A tryptophan on a short strand stands out among the mostly helical residues of this site. The target is a DUF5658 domain-containing protein from an Alphaproteobacteria bacterium, and the design is a 65-residue minibinder. All structures and binding effects here come from computation, and none has been measured.

Target: MAHRITEREDRAPDRLGFGTAATRRRFRSHPRSASRTYWILLILFVELQIADILTTNHALALPGVWELNPLMAMSQAKLGAAWWVPKLAVVAYLCLAATLMRRRWPIVFAVSVSGLAVLGNISHF

Starting binder: MSERRRRLLAVAIAFVFGPPPVPLDPDAPDGPDSPDGPRRPRRRARRAWARSLAAAERFLDLVDQ

Computed backbone of the complex, before any changes:
Amino acid sequence: MAHRITEREDRAPDRLGFGTAATRRRFRSHPRSASRTYWILLILFVELQIADILTTNHALALPGVWELNPLMAMSQAKLGAAWWVPKLAVVAYLCLAATLMRRRWPIVFAVSVSGLAVLGNISHF
Amino acid sequence: MSERRRRLLAVAIAFVFGPPPVPLDPDAPDGPDSPDGPRRPRRRARRAWARSLAAAERFLDLVDQ
């Protein structure tokens, strides 16, 4: 009759064992268990942005191609060949924001959209 | 997150993921020699930006769910 009830409520001191383990259990252990994958996705996102810049440069060299993004168009008008600098600054901001988000799916979506954009650029070559 | 910060994030998202470069429609600017040529891309760019910003705001709503 004595009870295994403590087991349910106290994690059954069975081997929780030591006070130090309690500290670890207070954190929801989302210990970056996906941190390698998350890093890979962030790096891929940045590489896709670089590829987007390079393919946009090539696309804009073609006759009759127009930049519809008004902020990019203003950046190109004011900065010329260095137009990509504000884009990468904003990309860094978005990467920082992504690392602070509780959810991880936004980076997967960002990678997918960026990949499609690069492929779309290339498909017109 | 404050409303201002949310707006900045939405603008940043729309900036990076905004519409890609597109070929001008030769028939629409018809007049590639048309004096109004630049006006059409500007209006089209404004509409595309409005759509991109709306999409970024919806994306942030989904992230917050």

Every substitution is in the binder, and each mutant is compared with the parent, the best design so far.

What does P23R do to a starting design that has no reliable placement on the target? Result: The mutant is predicted to bind far more tightly and becomes the parent. R23 lightly touches target P63, G64, V65 and H124. Removing proline probably lets this stretch form a strand alongside the target's.

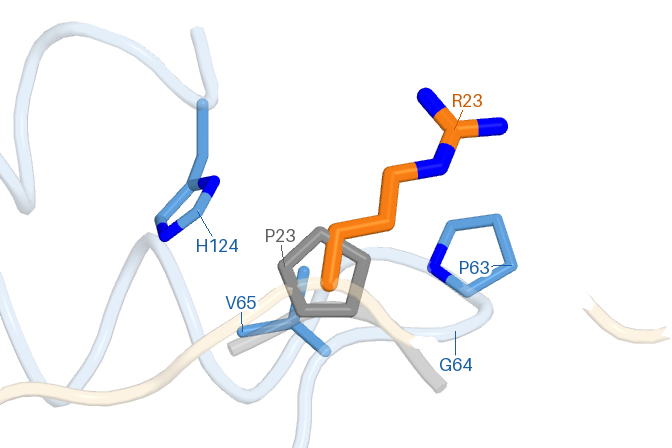
P23R near target P63, G64, V65 and H124, with the old side chain gray, the new one orange and the target blue. In every panel, a dashed line is a polar contact in that particular model; the text counts only contacts that most of the models share.

How does V22W/Q65E fare? V22 pairs backbones with target W66 and rests against L68, while Q65 makes a backbone hydrogen bond to target R103. Result: Predicted binding is weaker. W22 keeps valine's contacts, but the R103 bond disappears, and binder R44 and A48 leave target L68. The bulky indole may crowd them out, though either substitution could be responsible.

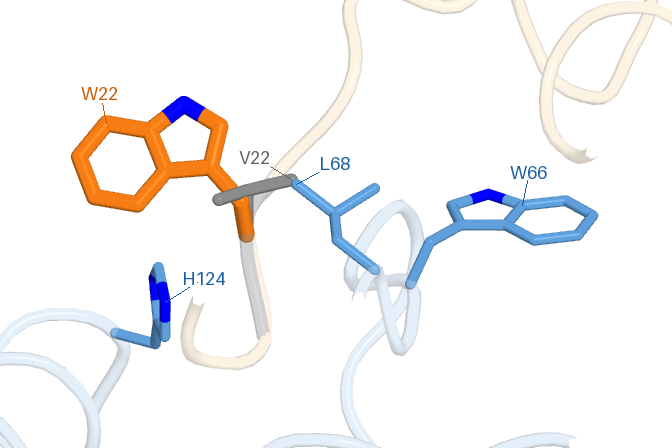
V22W with target W66, L68 and H124.

What about L9F/F15R, in the first helix? L9 lies against target Y93. F15 nestles among target L71, M72, P86, K87 and V90, and its backbone bonds to N69. Result: The pair is predicted to destabilize the complex severely. F9 only grazes Y93, and R15 gains a hydrogen bond to target S75 but loses M72 and N69. A charge probably suits this largely nonpolar pocket poorly.

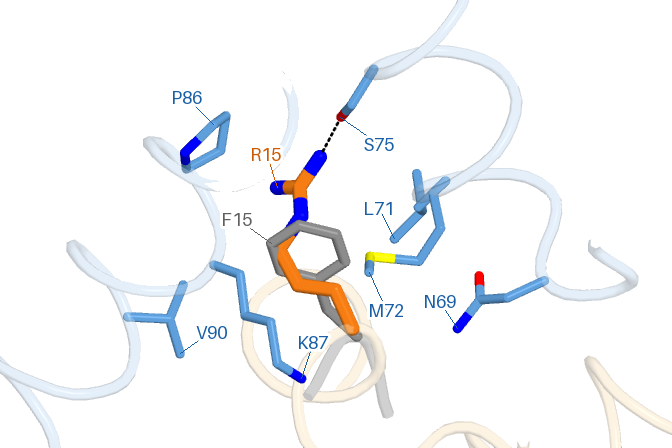
F15R amid target L71, M72, S75, P86, K87 and V90.

What happens with L8I, where leucine just brushes target Y93? Result: This mutant is predicted to bind worse. I8 makes no lasting contact. So small a loss explains little, but beta-branched isoleucine may also suit the helix less well.

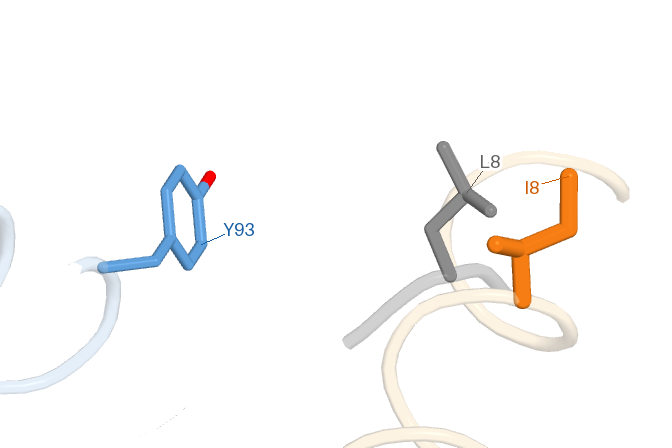
L8I near target Y93.

And P20G, just before the binder's strand? P20 makes glancing contact with target L68, A117 and N121. Result: The substitution is predicted to boost binding greatly and is carried forward. G20 forms a backbone-to-backbone hydrogen bond with target L68, and binder P21 settles against target A59 and N121. Glycine offers the amide hydrogen that proline lacks, and its flexibility probably helps the neighbor fit.

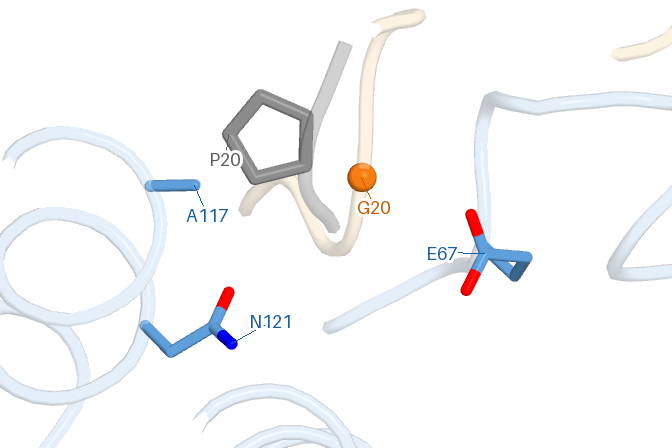
P20G near target E67, A117 and N121.

What follows from P21H/P32T/V63S? P21 sits among target T56, A59, L60 and N121, with a backbone bond to H124. P32 leans on target W66, and V63 covers target M101, W105 and P106, with a backbone bond to R103. Result: The mutant is predicted to bind far worse and can no longer be placed reliably. Three nonpolar contacts turn polar together, so their shares cannot be separated.

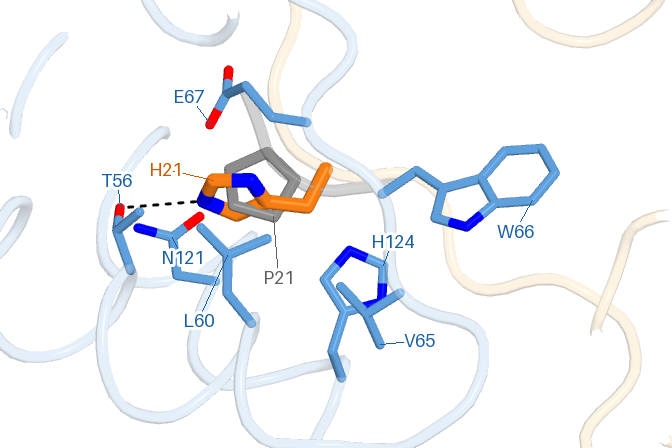
P21H with target T56, L60, N121 and H124.

How does R5Q/L9I/L24I compare? R5 skims target Y93, L9 presses against it, and L24 touches target W66 while pairing backbones with G64. Result: The three together are predicted to diminish binding. Q5 loses its faint contact, but both isoleucines keep the leucines' partners, leaving the decline largely unexplained.

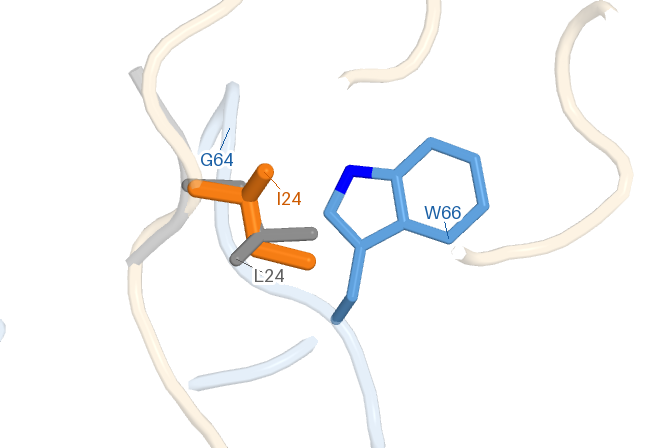
L24I beside target G64 and W66.

What does L8M/P38R/P41L bring? L8 grazes target Y93. In the second helix, P38 has no regular partner and P41 grazes target L68. Result: The mutant is predicted to bind better and takes over as parent. M8 still grazes Y93, R38 stays clear, and L41 lightly meets target W66, E67 and L68. Removing two prolines may steady the helix, but no single substitution can be credited.

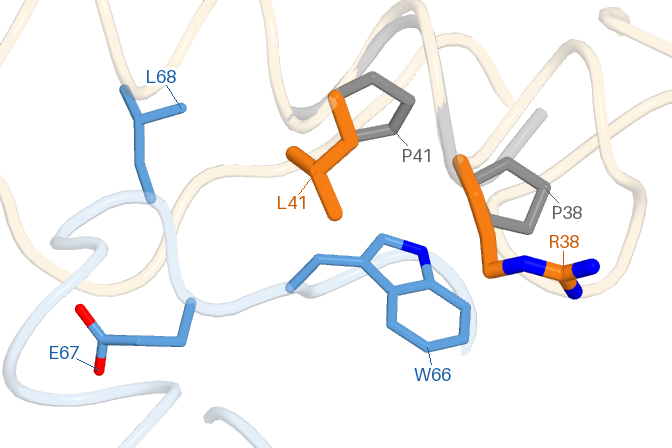
P41L and P38R with target W66, E67 and L68.

What about V11D, at a position with no persistent target contact? Result: Predicted binding is much weaker. D11 brushes target L71, binder A12 shifts from target Y93 and L94 to V90, and binder F15 loses V90. A charge beside this oily surface, on a residue that favors helices poorly, may unseat the first helix.

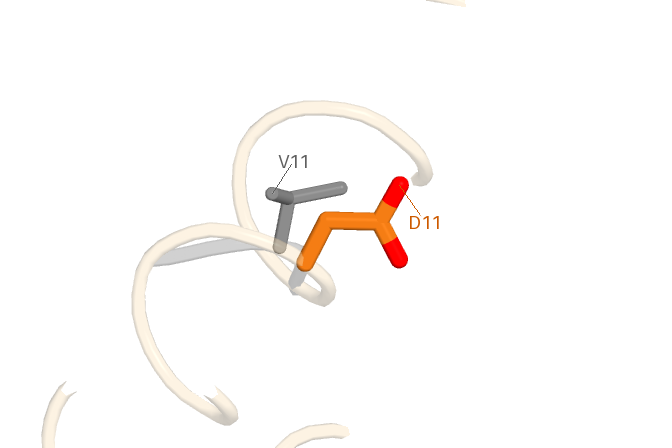
V11D, with no target residue close enough to be drawn.

Where does F17V/Q65D lead? F17 spans target F45, A110 and V113, and Q65 has its backbone bond to target R103. Result: The complex is predicted to be destabilized. V17 reaches only V113, and D65 loses the bond. Valine seems too short for the patch, although an acid at position 65 has now appeared in two mutants with weaker predicted binding.

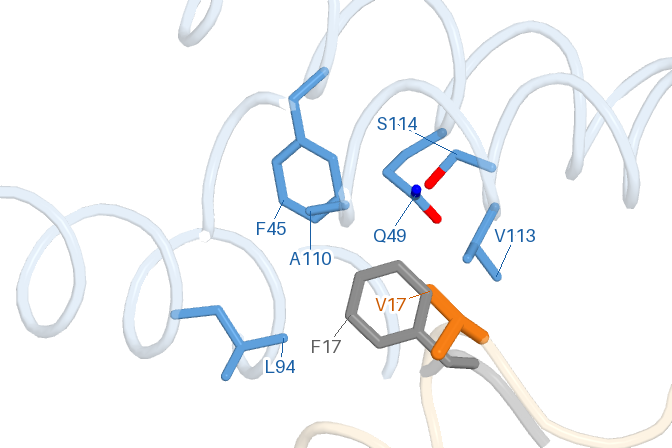
F17V with target F45, A110 and V113.

What does L9P do to the leucine lying against target Y93? Result: It is predicted to diminish binding sharply. P9 has no stable contact, binder A12 leaves target Y93 and L94, and binder P19 loses its bond to target N69. Proline probably distorts the helix, spreading the effect beyond one residue.

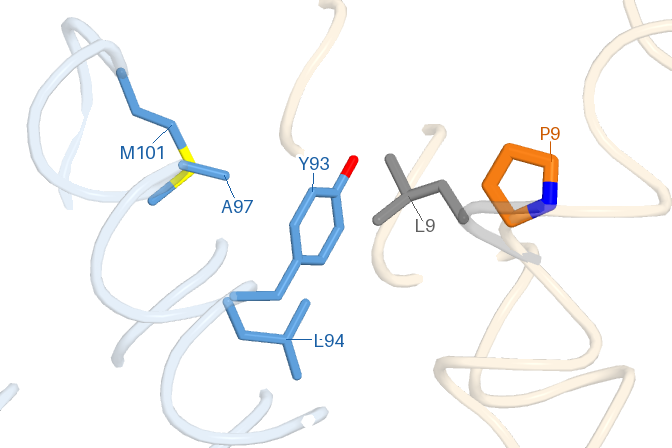
L9P near target Y93, L94, A97 and M101.

How does the charge reversal R5E play out, where arginine skims target Y93? Result: Predicted binding is essentially unchanged, and the parent stays. E5 skims the same tyrosine, so charge seems unimportant at this edge.

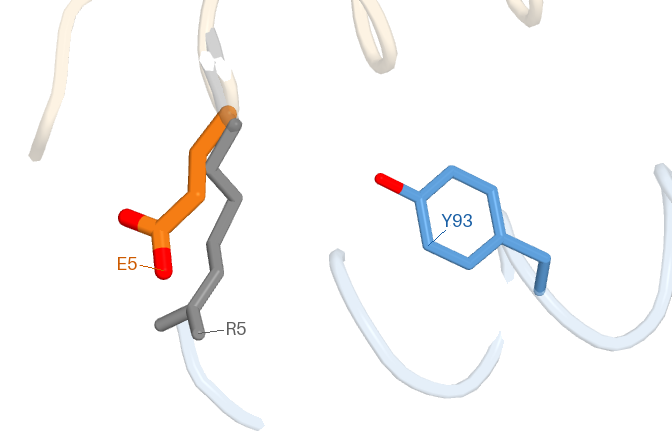
R5E near target Y93.

What comes of V16S/P32F/R44I? V16 fits against target V90, V91 and L94, P32 against target W66, and R44 against target L68. Result: This mutant is predicted to bind more weakly. F32 and I44 keep their partners, while S16 only brushes its old neighbors, plus target Q49 and K87. A small polar side chain on a nonpolar patch is a plausible cause, though it is not isolated.

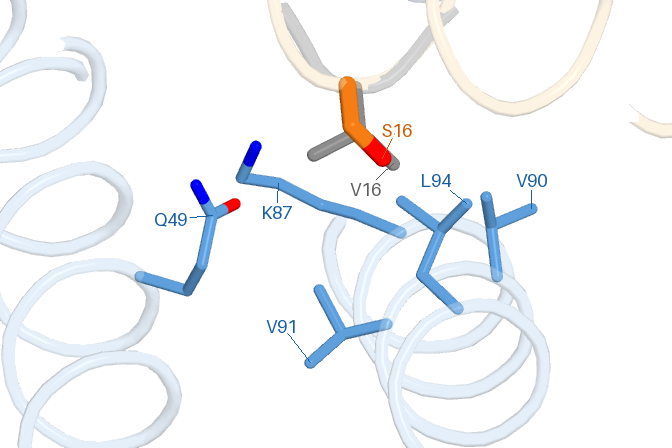
V16S with target Q49, K87, V90, V91 and L94.

And E3P, at a position that makes no sustained target contact? Result: The mutant is predicted to bind about as well as the parent and is not kept. P3 also stays clear. Proline is probably tolerated because a helix's first turn needs no amide hydrogen for its own bonding.

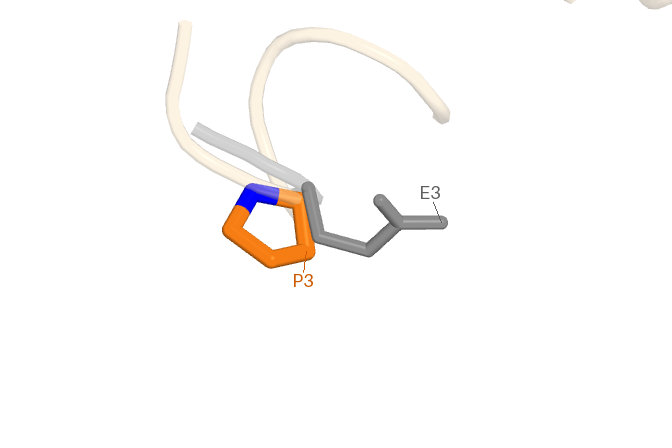
E3P, with no target residue near enough to show.

What does F15H do in the pocket formed by target L71, M72, P86, K87 and V90? Result: It is predicted to bind far more weakly. H15 retains the backbone bond to target N69 but loses P86 and V90, and binder A12 and V16 slip off target L94. As the arginine mutant hinted, this pocket appears to need a large nonpolar side chain.

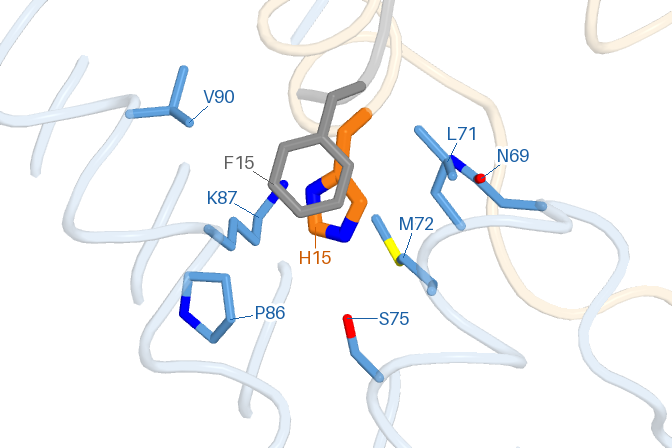
F15H amid target N69, L71, M72, P86, K87 and V90.

How does R23E/W49F fare? R23 now hydrogen-bonds to the backbones of target P63 and H124 and touches V65, while W49 covers target P70 and L71. Result: Predicted binding holds about level, so the parent remains. E23 rests against H124 without those bonds, and F49 keeps both partners. Unless the effects cancel, the earlier gain at position 23 probably owes more to losing proline than to positive charge.

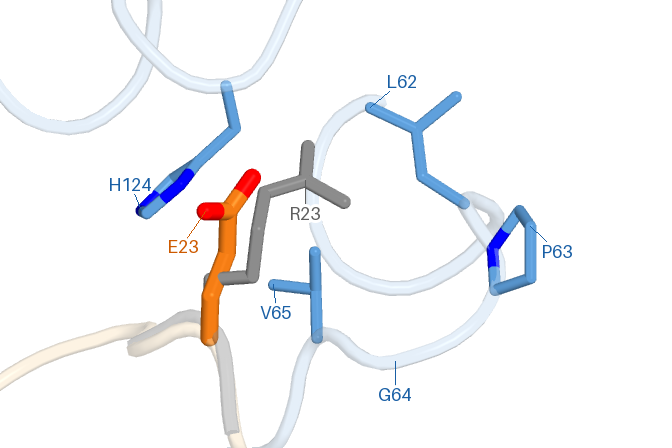
R23E near target P63, G64, V65 and H124.

What about F17E/P19S/R23N? F17 covers target F45, A110 and V113, P19 meets target L68 and N69, and R23 bonds to target P63 and H124. Result: The combination is predicted to bind worse. E17 gains a hydrogen bond to target S114 but gives up F45 and A110. S19 keeps its backbone bond to N69 with less packing, and N23 makes only faint contacts. One new bond apparently cannot repay these losses.

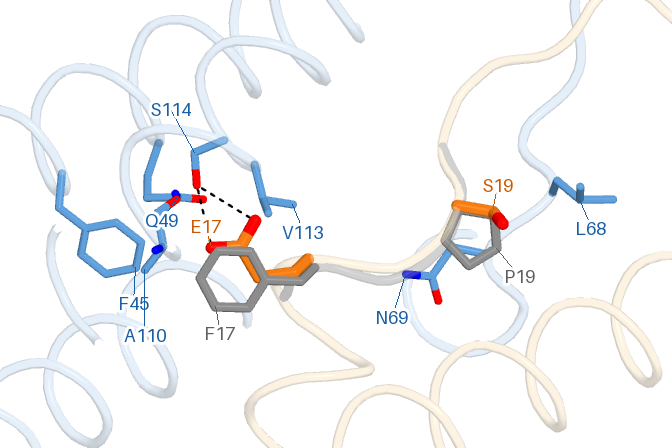
F17E and P19S with target F45, L68, N69, A110, V113 and S114.

What happens with G31A/D33N, in the binder's long loop? G31 has no consistent partner, and D33 grazes target W66. Result: The pair is predicted to stabilize the complex and joins the parent. Neither new residue holds a target contact, but binder L41 now sits firmly against W66. The benefit may be indirect, through the loop's shape.

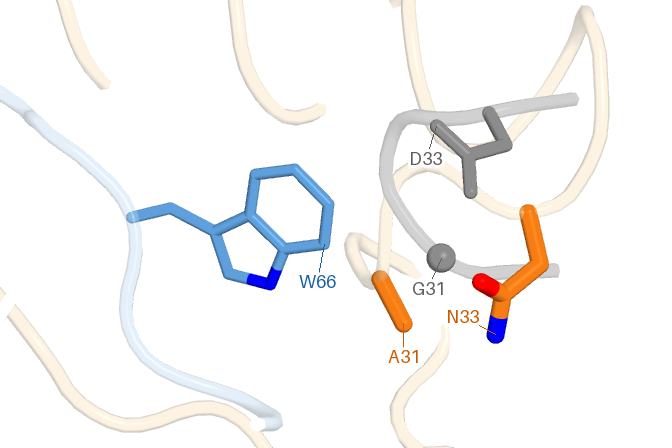
D33N and G31A with target W66.

How does W49I compare with the tryptophan over target P70 and L71? Result: The mutant is predicted to bind much worse. I49 touches both residues, yet binder A12 leaves target Y93 and L94, and binder F15 loses its bond to target N69. Since phenylalanine seems tolerated, a broad aromatic ring may brace the first helix.

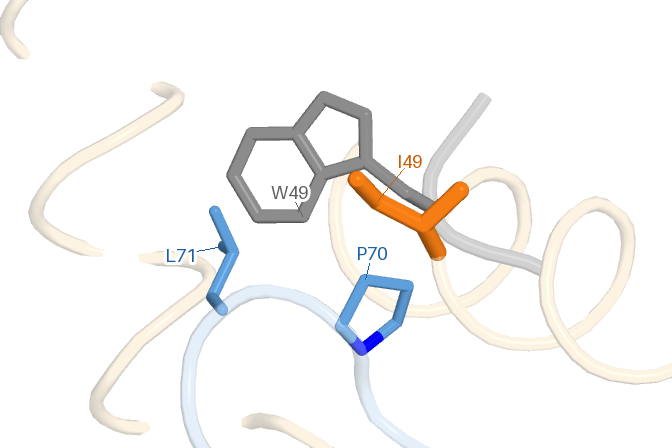
W49I beside target P70 and L71.

The best design overall, predicted to bind far more tightly than the start, carries L8M/P20G/P23R/G31A/D33N/P38R/P41L.

Final binder: MSERRRRMLAVAIAFVFGPGPVRLDPDAPDAPNSPDGRRRLRRRARRAWARSLAAAERFLDLVDQ

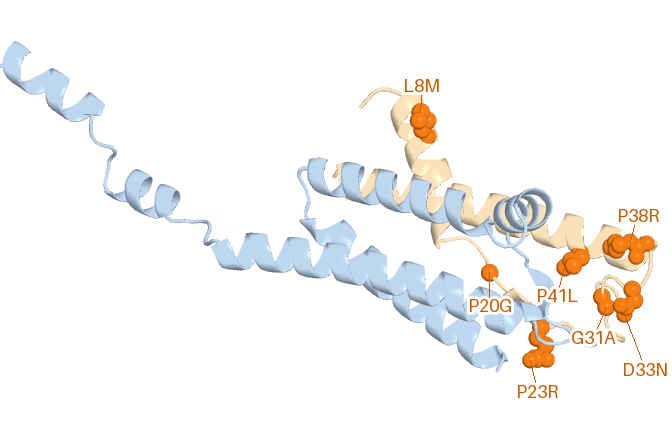
The final complex, with the target pale blue, the binder pale orange and side chains that differ from the start as orange spheres.

What, then, does this target want? The predictions favor a binder whose backbone pairs with target G64, W66 and L68 through positions 24, 22 and 20, with glycine at 20 and no proline at 23. They favor phenylalanine at 15, in the pocket running from target L71 to V90, and an aromatic ring at 49, over target P70 and L71.

With less certainty, since these positions change only in combination, they favor nonpolar V16, F17, P21 and V63 in the binder. These face the target's patches around V90, V113, L60 and W105, respectively.

Binder positions 3 and 5 appear tolerant. The predictions argue against proline within the first helix, an acid at 11, isoleucine at 8, and polar or smaller replacements for the main nonpolar anchors, even when these add a hydrogen bond.